# Fitting two helices to a mixed surface on ARPC5

The target is actin-related protein 2/3 complex subunit 5 (ARPC5) from Agaricomycotina, part of the assembly that nucleates branched actin filaments. The chemical problem here is a mixed surface. Leucine, isoleucine, valine and methionine side chains offer nonpolar area, but histidine, tyrosine, charged groups and exposed backbone lie among them. A binder has to cover the first kind without leaving the second badly matched. All binding effects described here come from computer predictions, as do the structures; none has been measured at the bench.

Target sequence: MSDYAFRKIDIDALDEDVLLPSDLYDPDPRGPDGVLEDAKRRSSEVRGLVSRGDVTGALNTILTDPPYGDGVDEAKNLTTSSLLLILNSTRSADIPNLIKNLDQVQQDRLMAYLYKGMAALGQGGEVSGSVLLTWHEKLTEAAGVGCIVRVMTDRKTL

Starting binder sequence: SPRDELLEFLVGIIARFLDHYGDEFNMTDEQREKVKRLKAEADADLAEEMLELADDILEANAGKKDSPYYKFLDMHRDMLAEALNQ

This is the structural model for those sequences.
């Protein structure tokens, strides 16, 4: 049970003004403009790193301080697009070694993005589902099902 | 409840997956229609129906166990079954 303030237990469970879980996250100290500026900078860095074949550097860049929560949709879109570019640019044989270079927090973030990509399938997405499934398989092999459970129960929204 | 939230999530992800990748499986027209309904009405109350559907599809496609599509379905079916037994 991750949230005792869950709206349904309250006497106001039917009140449409009850705070949603997304309303409870801490404000990002960068502010909305700073979050967007960082996302633009990282998107540019990722394209450069991928073009030079530095996929590990690209993953580390994009999985650092990602945009969470409300009010930063443009930053979220840029970050998700940059991640999907990395996934599309990676040879299947290289995926296990790339995952081993990520710590648990980065692995959980990557898994969250894989599920975000899968939820968008059929909406004219930027990545094929087979790429997402391949990364999901390799990440699950390395990180275990516990990674998936943490992602499914995480209140932060990428 | 957290259990119901997990069940609803699993029903939804499996339904969207099967709707999008249905052509990678041997599925009947009836099964395809069930997938569309489960996708539209994803809810914890439909978890047992989703589990039965996933088991039927996996059985009919046992010759494709090396496929990433089969593996994805099989793994999420196992997670759904575990959550139902909570």
């Amino acid at each position: 049970m991750s949230d005792y303030a869950f709206r349904k237990i309250d006497i106001d469970a039917l009140d449409e003004d009850v705070l949603l879980p997304s309303d409870l996250y801490d404000p990002d100290p960068r502010g909305p403009d700073g979050v967007l500026e960082d996302a633009k900078r990282r998107s540019s860095e990722v394209r450069g790193l991928v073009s030079r074949g530095d996929v590990t550097g690209a993953l580390n860049t994009i999985l650092t301080d990602p945009p969470y929560g409300d009010g930063v949709d443009e930053a979220k879109n840029l970050t998700t697009s940059s991640l999907l570019l990395i996934l599309n640019s990676t040879r299947s044989a290289d995926i296990p070694n790339l995952i081993k270079n990520l710590d648990q927090v980065q692995q959980d973030r990557l898994m969250a993005y894989l599920y975000k990509g899968m939820a968008a399938l059929g909406q004219g997405g930027e990545v094929s589902g087979s790429v997402l499934l391949t990364w999901h398989e390799k990440l699950t092999e390395a990180a275990g099902v516990g990674c998936i459970v943490r992602v499914m129960t995480d209140r932060k929204t990428l | 409840s957290p259990r119901d939230e997990l069940l609803e999530f699993l029903v939804g992800i499996i339904a969207r997956f099967l709707d999008h990748y249905g052509d990678e499986f041997n599925m009947t027209d009836e099964q395809r229609e069930k997938v569309k309904r489960l996708k539209a009405e994803a809810d914890a109350d439909l978890a047992e129906e989703m589990l039965e559907l996933a088991d039927d599809i996996l059985e009919a496609n046992a010759g494709k166990k090396d496929s990433p599509y089969y593996k994805f379905l099989d793994m999420h079916r196992d997670m759904l079954a575990e959550a139902l037994n909570q």

## Two helices on one face

The starting minibinder meets the target through helix 1 and helix 4. From helix 1, L6, F9 and L10 pack on the target's M152, F9 and I13 reach its Y115, and F17 rests on its L133. H20 and Y21 lie by the target's L121, and Y21 also hydrogen-bonds to the backbone of G129 and S130. From helix 4, F72 fills a pocket formed by the target's M118, L133 and H136, K71 pairs with E137, H76 hydrogen-bonds to Y115, and M75 and M79 cover the nonpolar patch around I148.

## Helix 4 over I148, and the aromatic core

The first variant is M75L, on helix 4. In the parent sequence, M75 packs against the target's I148. With leucine there, the modelled interaction gets much stronger, and M75L joins the parent sequence. The pose shifts, and L75 makes only light contact with the target's H136, T140, V145 and I148, while the binder's H76 now packs on Y115. Leucine is as nonpolar as methionine but more compact, which may suit the new pose; the contacts alone don't account for so large a gain.

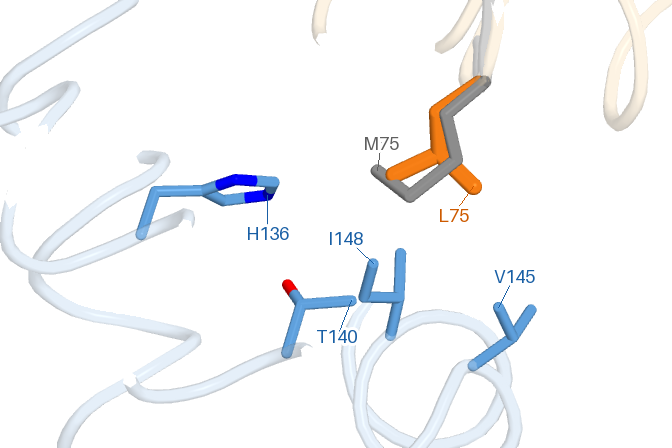
M75L, with the old side chain gray, the new one orange and the target's H136, T140, V145 and I148 blue; the old binder is laid onto the new pose. Throughout, dashed lines are the polar contacts of just the one model drawn; the text follows the consensus of the predictions, so the two can differ.

The next variant joins two swaps, H20E/M79L. H20 packs on the target's L121 from helix 1, and M79 spans V145, I148 and M152 from helix 4. The modelled interaction gets much weaker, so the parent sequence stands. E20 still touches L121, but L79 keeps only I148, and Y21 loses its hydrogen bond to the backbone of S130. Glutamate's charge beside a leucine and the lost methionine reach are both plausible causes, and this pair can't separate them.

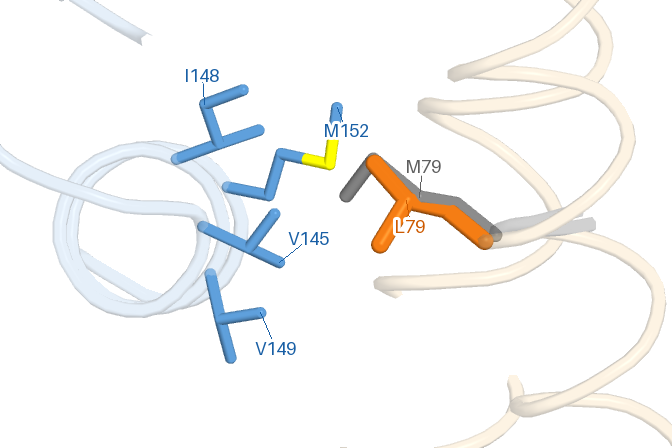
M79L beside the target's V145, I148, V149 and M152.

R16A/F72H changes both helices. R16 packs on the target's A119 and hydrogen-bonds to its backbone; F72 sits among M118, L133 and H136. The modelled interaction barely moves, and neither swap is kept. A16 has no steady partner, while H72 holds all three of the old contacts, perhaps because histidine keeps a flat aromatic ring. The pose shifts too, costing F9 its contact with Y115 and bringing Y21 onto L121.

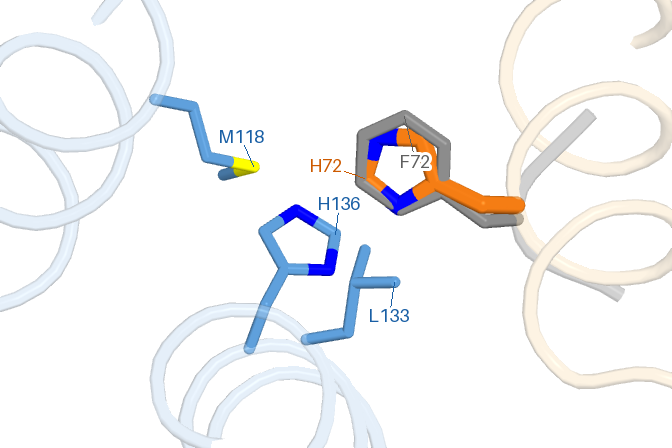
F72H beside the target's M118, L133 and H136.

F9W/F72I alters two aromatic residues at once. F9 packs on the target's Y115 and M152, and F72 occupies the same M118, L133 and H136 pocket as before. The modelled interaction becomes far weaker, and the parent sequence is unchanged. The prediction no longer settles on a trustworthy arrangement, so there are no new contacts to read. Tryptophan may be too large at 9, and isoleucine gives up the ring at 72, but the blame can't be divided.

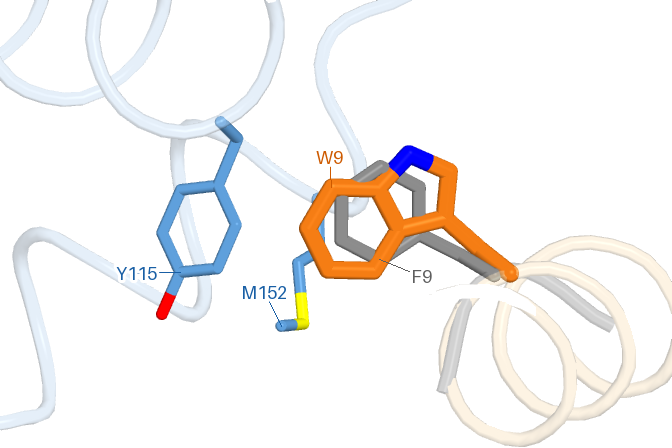
F9W beside the target's Y115 and M152, with the variant laid onto the earlier design's pose.

## Around L121, Y115 and E137

Now H20E is tried alone. H20 packs on the target's L121. The modelled interaction again gets much weaker, and histidine stays. No dependable pose emerges for E20. A likely reason is that glutamate brings a full negative charge to a place where the neighbor is a nonpolar leucine. In this parent sequence, the swap is damaging without any help from M79L.

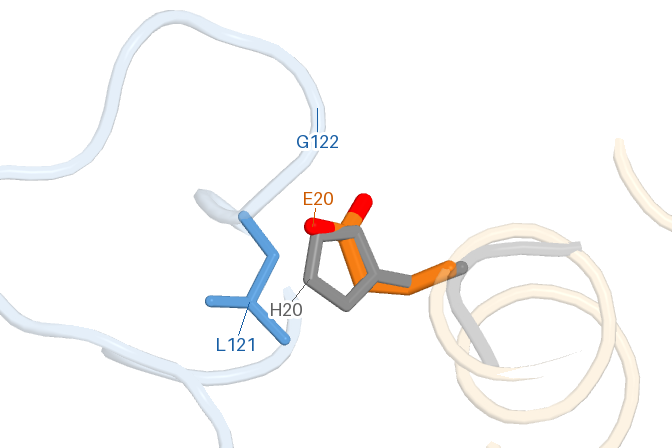
H20E beside the target's L121 and G122.

I13R/E82K places two positive charges. I13, on helix 1, packs on the target's Y115; E82, near the end of helix 4, has no steady partner in this parent sequence. The outcome is a much weaker modelled interaction, and both swaps are dropped. The model gives no reliable placement for either residue. Arginine's charge and length probably fit poorly where isoleucine packs, though E82K may contribute.

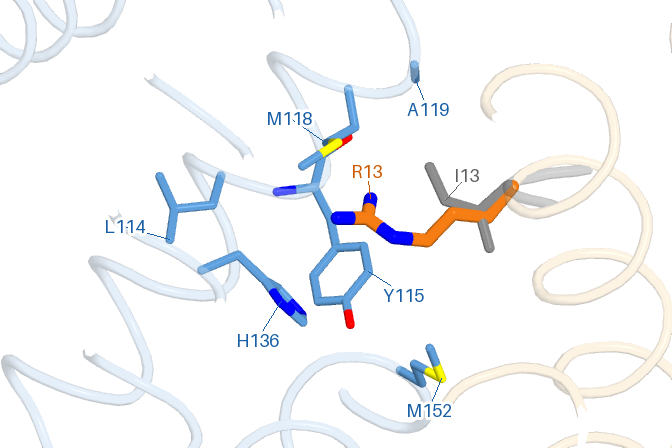
I13R beside the target's L114, Y115, M118, A119, H136 and M152, with the variant laid onto the earlier design's pose.

P2M/K71M puts methionine at two positions. P2, at the start of helix 1, touches nothing steadily, whereas K71 on helix 4 forms a salt bridge with the target's E137. The modelled interaction weakens greatly, and the parent sequence carries on as it was. Once more the predicted complex is too uncertain to yield contacts. Methionine can't pair with E137's charge, which may matter, but P2M is not ruled out as a cause.

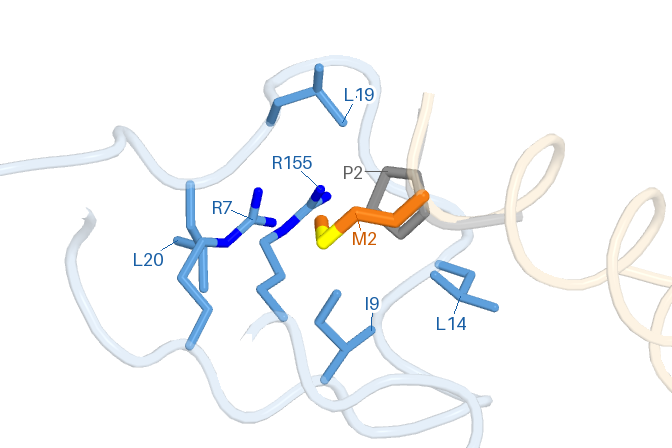
P2M beside the target's R7, I9, L14, L19, L20 and R155, with the variant laid onto the earlier design's pose.

H76F is a single swap on helix 4. H76 both packs on the target's Y115 and hydrogen-bonds to it. With phenylalanine, the modelled interaction gets much weaker, and H76 is retained. The model finds no firm position for F76. Phenylalanine keeps an aromatic ring but can't form the hydrogen bond, so the lost polar partner for Y115 is the likeliest reason.

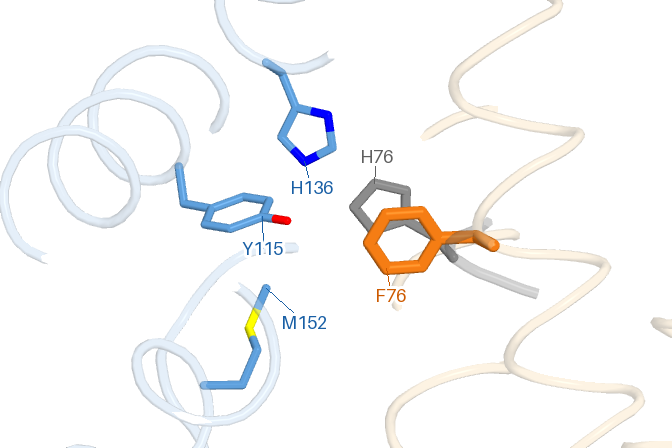
H76F beside the target's Y115, H136 and M152.

P68W lies at the start of helix 4, where P68 only grazes the target's L133 and E137. The modelled interaction gets far weaker, and proline stays. Yet W68 gains contacts: it packs on L133, H136 and E137 and hydrogen-bonds to the backbone of L133. Meanwhile K71 loses its salt bridge with E137, H76 no longer packs on Y115, and E82 moves onto I9. Tryptophan's bulk probably disturbs neighbors that matter more than its own new contacts.

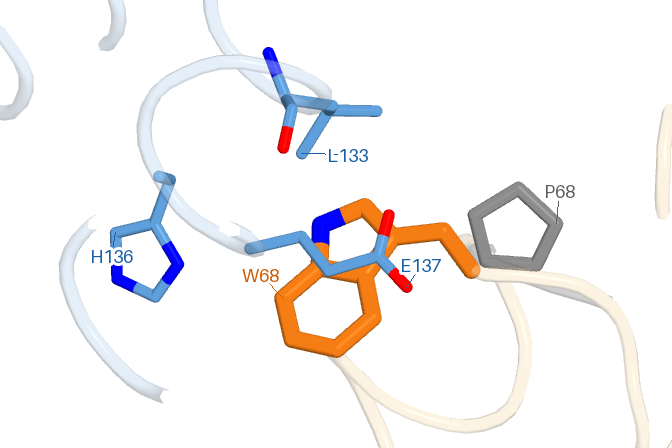
P68W beside the target's L133, H136 and E137.

## Helix 1 from R155 to A119

E5A removes a charge near the start of helix 1. E5 forms a salt bridge with the target's R155. The modelled interaction holds steady, and E5 remains in the parent sequence. The pose shifts and A5 has no lasting contact. The salt bridge may add little overall, since both charges must give up water to form it.

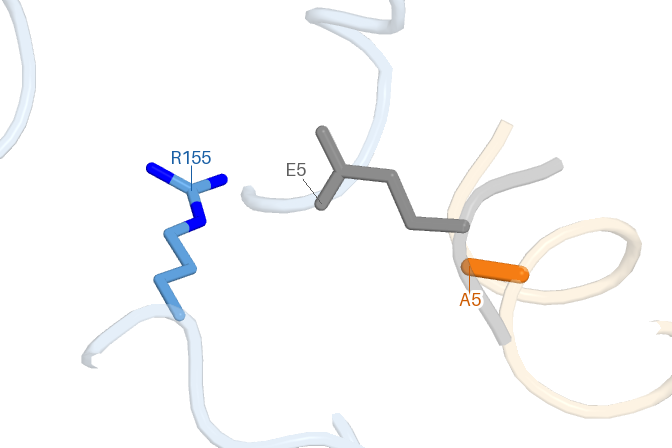
E5A beside the target's R155.

R16K keeps the positive charge but changes its carrier. R16 packs on the target's A119 and hydrogen-bonds to its backbone. The modelled interaction stays about level, and arginine is kept. K16 only brushes A119, while Y21 picks up packing on L121. As with R16A earlier, losing arginine's contacts has no clear cost, so they are probably not essential here.

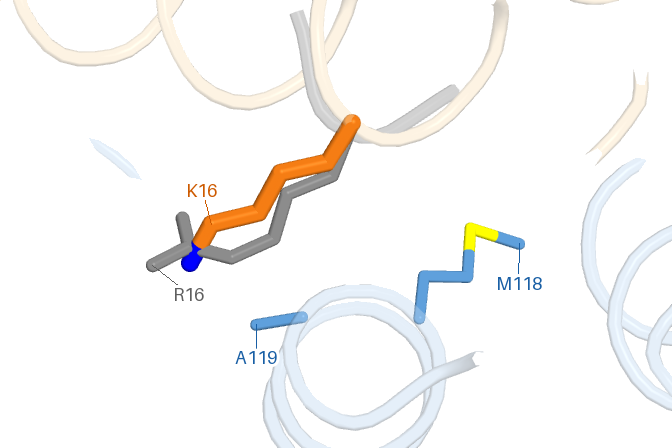
R16K beside the target's M118 and A119.

## Where helix 1 meets G129 and S130

H20R/Y69F combines a swap on each helix. H20 packs on the target's L121, and Y69 packs on L133. The modelled interaction gets weaker, and the parent sequence is left alone. R20 still covers L121, and F69 spreads over G129, S130 and L133, but the pose shifts and Y21 loses both of its hydrogen bonds to the backbone of G129 and S130. A charged arginine beside L121 may be unfavorable, as glutamate seems to be, though the pairing leaves this open.

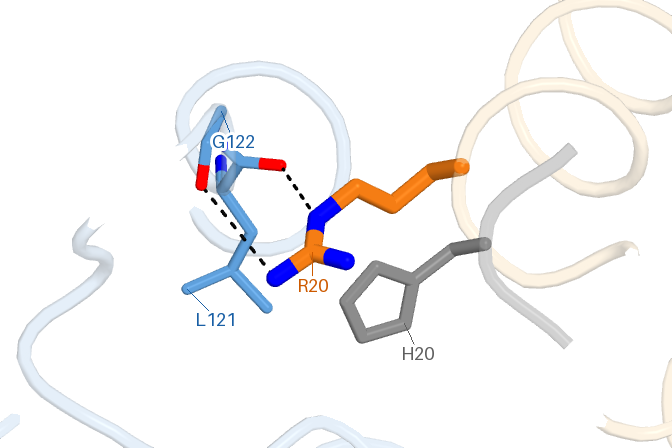
H20R beside the target's L121 and G122.

Y21F takes a single hydroxyl off helix 1. Y21 packs on the target's G129 and hydrogen-bonds to the backbone of G129 and S130. Without that hydroxyl, the modelled interaction gets stronger, and Y21F joins M75L in the parent sequence. F21 gives up the hydrogen bonds, stays on G129 and adds packing on L133. Phenylalanine's less polar ring likely suits this spot, with no hydroxyl left needing a partner.

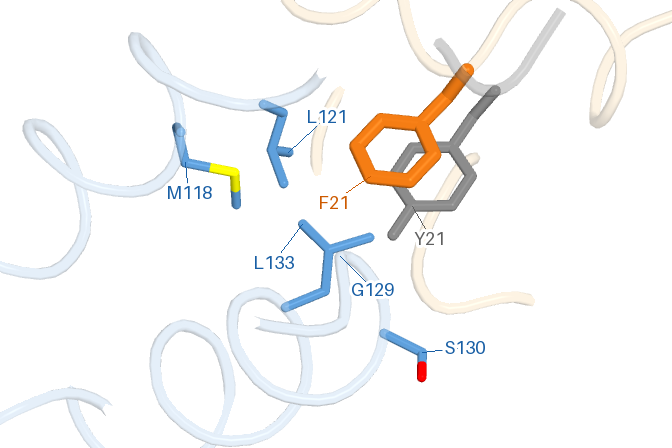
Y21F beside the target's M118, L121, G129, S130 and L133.

H20E returns, now in a parent sequence that carries F21. H20 still packs on the target's L121. The modelled interaction gets weaker, by less than before, and histidine stays. This time the pose is clear, and E20 packs on L121 just as H20 does. Since the contact survives, the charge itself is the likelier problem.

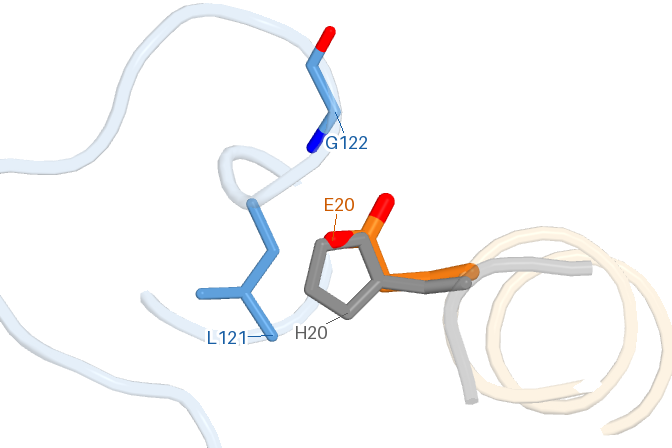
H20E beside the target's L121 and G122, in the parent sequence that carries F21.

Y69F also gets a test of its own. Y69 packs on the target's L133 from helix 4. The modelled interaction is essentially unchanged, and tyrosine stays. F69 makes the same contact, so the ring probably does the work and the hydroxyl adds little. This makes Y69F a less likely culprit in the earlier pair with H20R, although the parent sequence has changed since then.

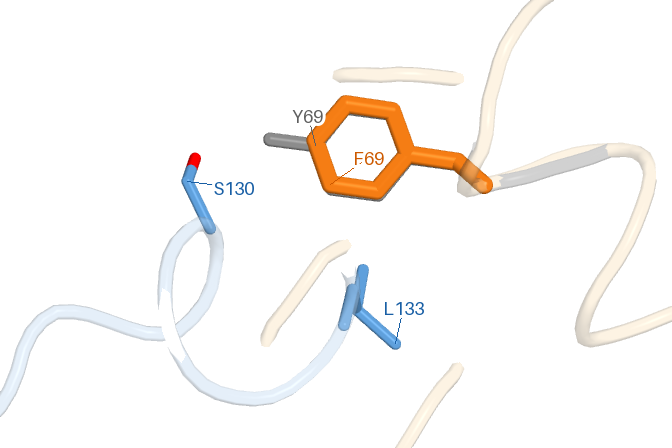
Y69F beside the target's S130 and L133.

## Helix 4 and the target's first residues

L75K revisits the position of the first swap. L75 lightly touches the target's H136, T140, V145 and I148. The modelled interaction becomes much weaker, and leucine is kept. The pose shifts, leaving K75 with faint contact to T140 and V145 only. Lysine's charge is probably a poor match for a position facing V145 and I148, where both methionine and leucine are nonpolar.

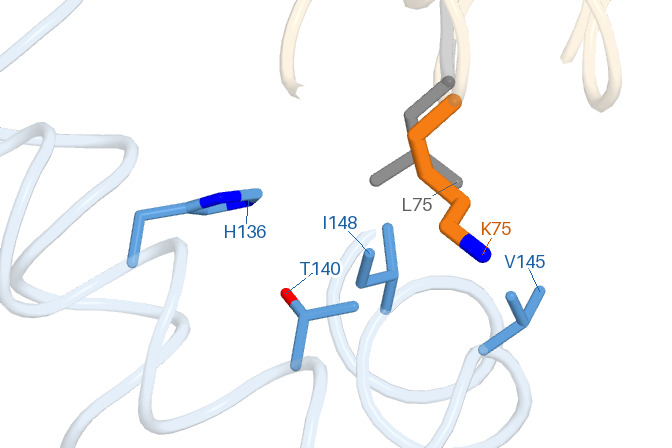
L75K beside the target's H136, T140, V145 and I148.

R16P/A83V pairs a helix 1 swap with one near the end of helix 4. R16 packs on the target's A119, and A83 has no steady contact. The modelled interaction gets stronger, and both swaps enter the parent sequence. P16 still packs on A119, and V83 lightly touches I9 and I11. Elsewhere, D74 gains contact with M1 and S2, including a hydrogen bond to the backbone of S2, while M79 lets go of M152. Valine's extra nonpolar surface may help near the two isoleucines, but the gain belongs to the pair.

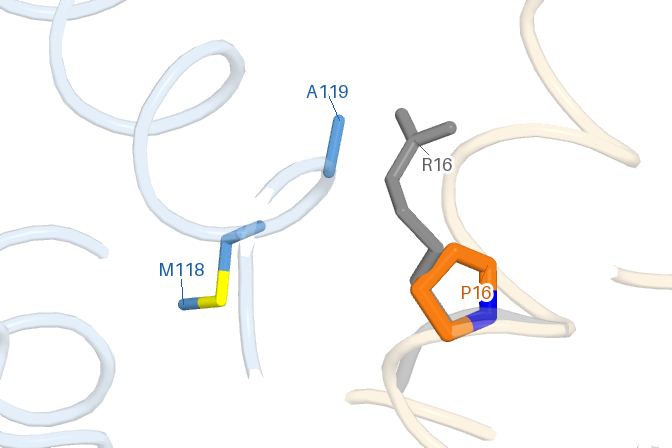
R16P beside the target's M118 and A119, with the old binder laid onto the new pose.

E5D/E82R tests two acidic positions. E5 forms its salt bridge with the target's R155; E82 now packs on F6, K8 and I9 and hydrogen-bonds to the backbone of I9. The modelled interaction stays about the same, and neither swap is adopted. D5 preserves the salt bridge, consistent with its unchanged charge. R82 has no steady contact, and D74 loses its hold on M1 and S2. Why these losses cost so little isn't clear from the contacts.

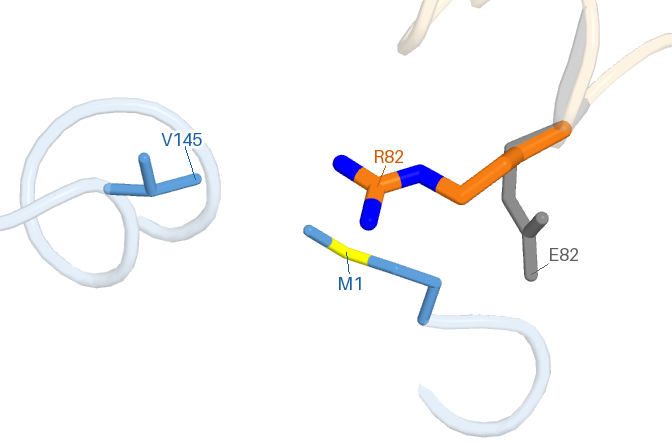
E82R beside the target's M1 and V145, with the old binder laid onto the new pose.

## The design that emerges

The best design carries M75L, Y21F, R16P and A83V. Its modelled interaction is much stronger than the starting binder's, and its predicted pose is confident.

Final binder sequence: SPRDELLEFLVGIIAPFLDHFGDEFNMTDEQREKVKRLKAEADADLAEEMLELADDILEANAGKKDSPYYKFLDLHRDMLAEVLNQ

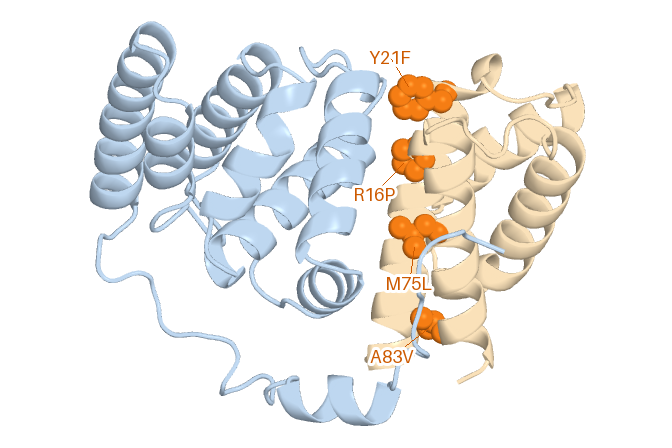
The whole final complex, with the target pale blue, the binder pale orange and the side chains that differ from the start shown as orange spheres.

## What this target wants from a binder

The predictions favor a nonpolar helix 1 face, with L6, F9, L10 and I13 over the target's M152 and Y115, and F17 and F21 near L133 and G129. Position 21 does better with phenylalanine than tyrosine. At 20, neutral histidine is the safe choice beside L121: glutamate weakens the modelled interaction alone, and arginine does so in a pair.

On helix 4, position 75 wants a compact nonpolar side chain, with leucine ahead of methionine and lysine strongly disfavored. H76 should keep its polar link to Y115, and P68 should not give way to tryptophan. An aromatic ring looks sensible at 72, and either tyrosine or phenylalanine serves at 69. Keeping K71 opposite E137, and M79 over the I148 patch, is prudent but less certain, because those positions were changed only in pairs.

Some positions are forgiving. E5 can lose its salt bridge with R155 at little predicted cost, and 16 tolerates several side chains; proline there is favored only together with valine at 83. The broader lesson is to match each neighbor's chemistry rather than count contacts: avoid charge beside L121 or the I148 patch, and avoid bulk that pushes established partners aside.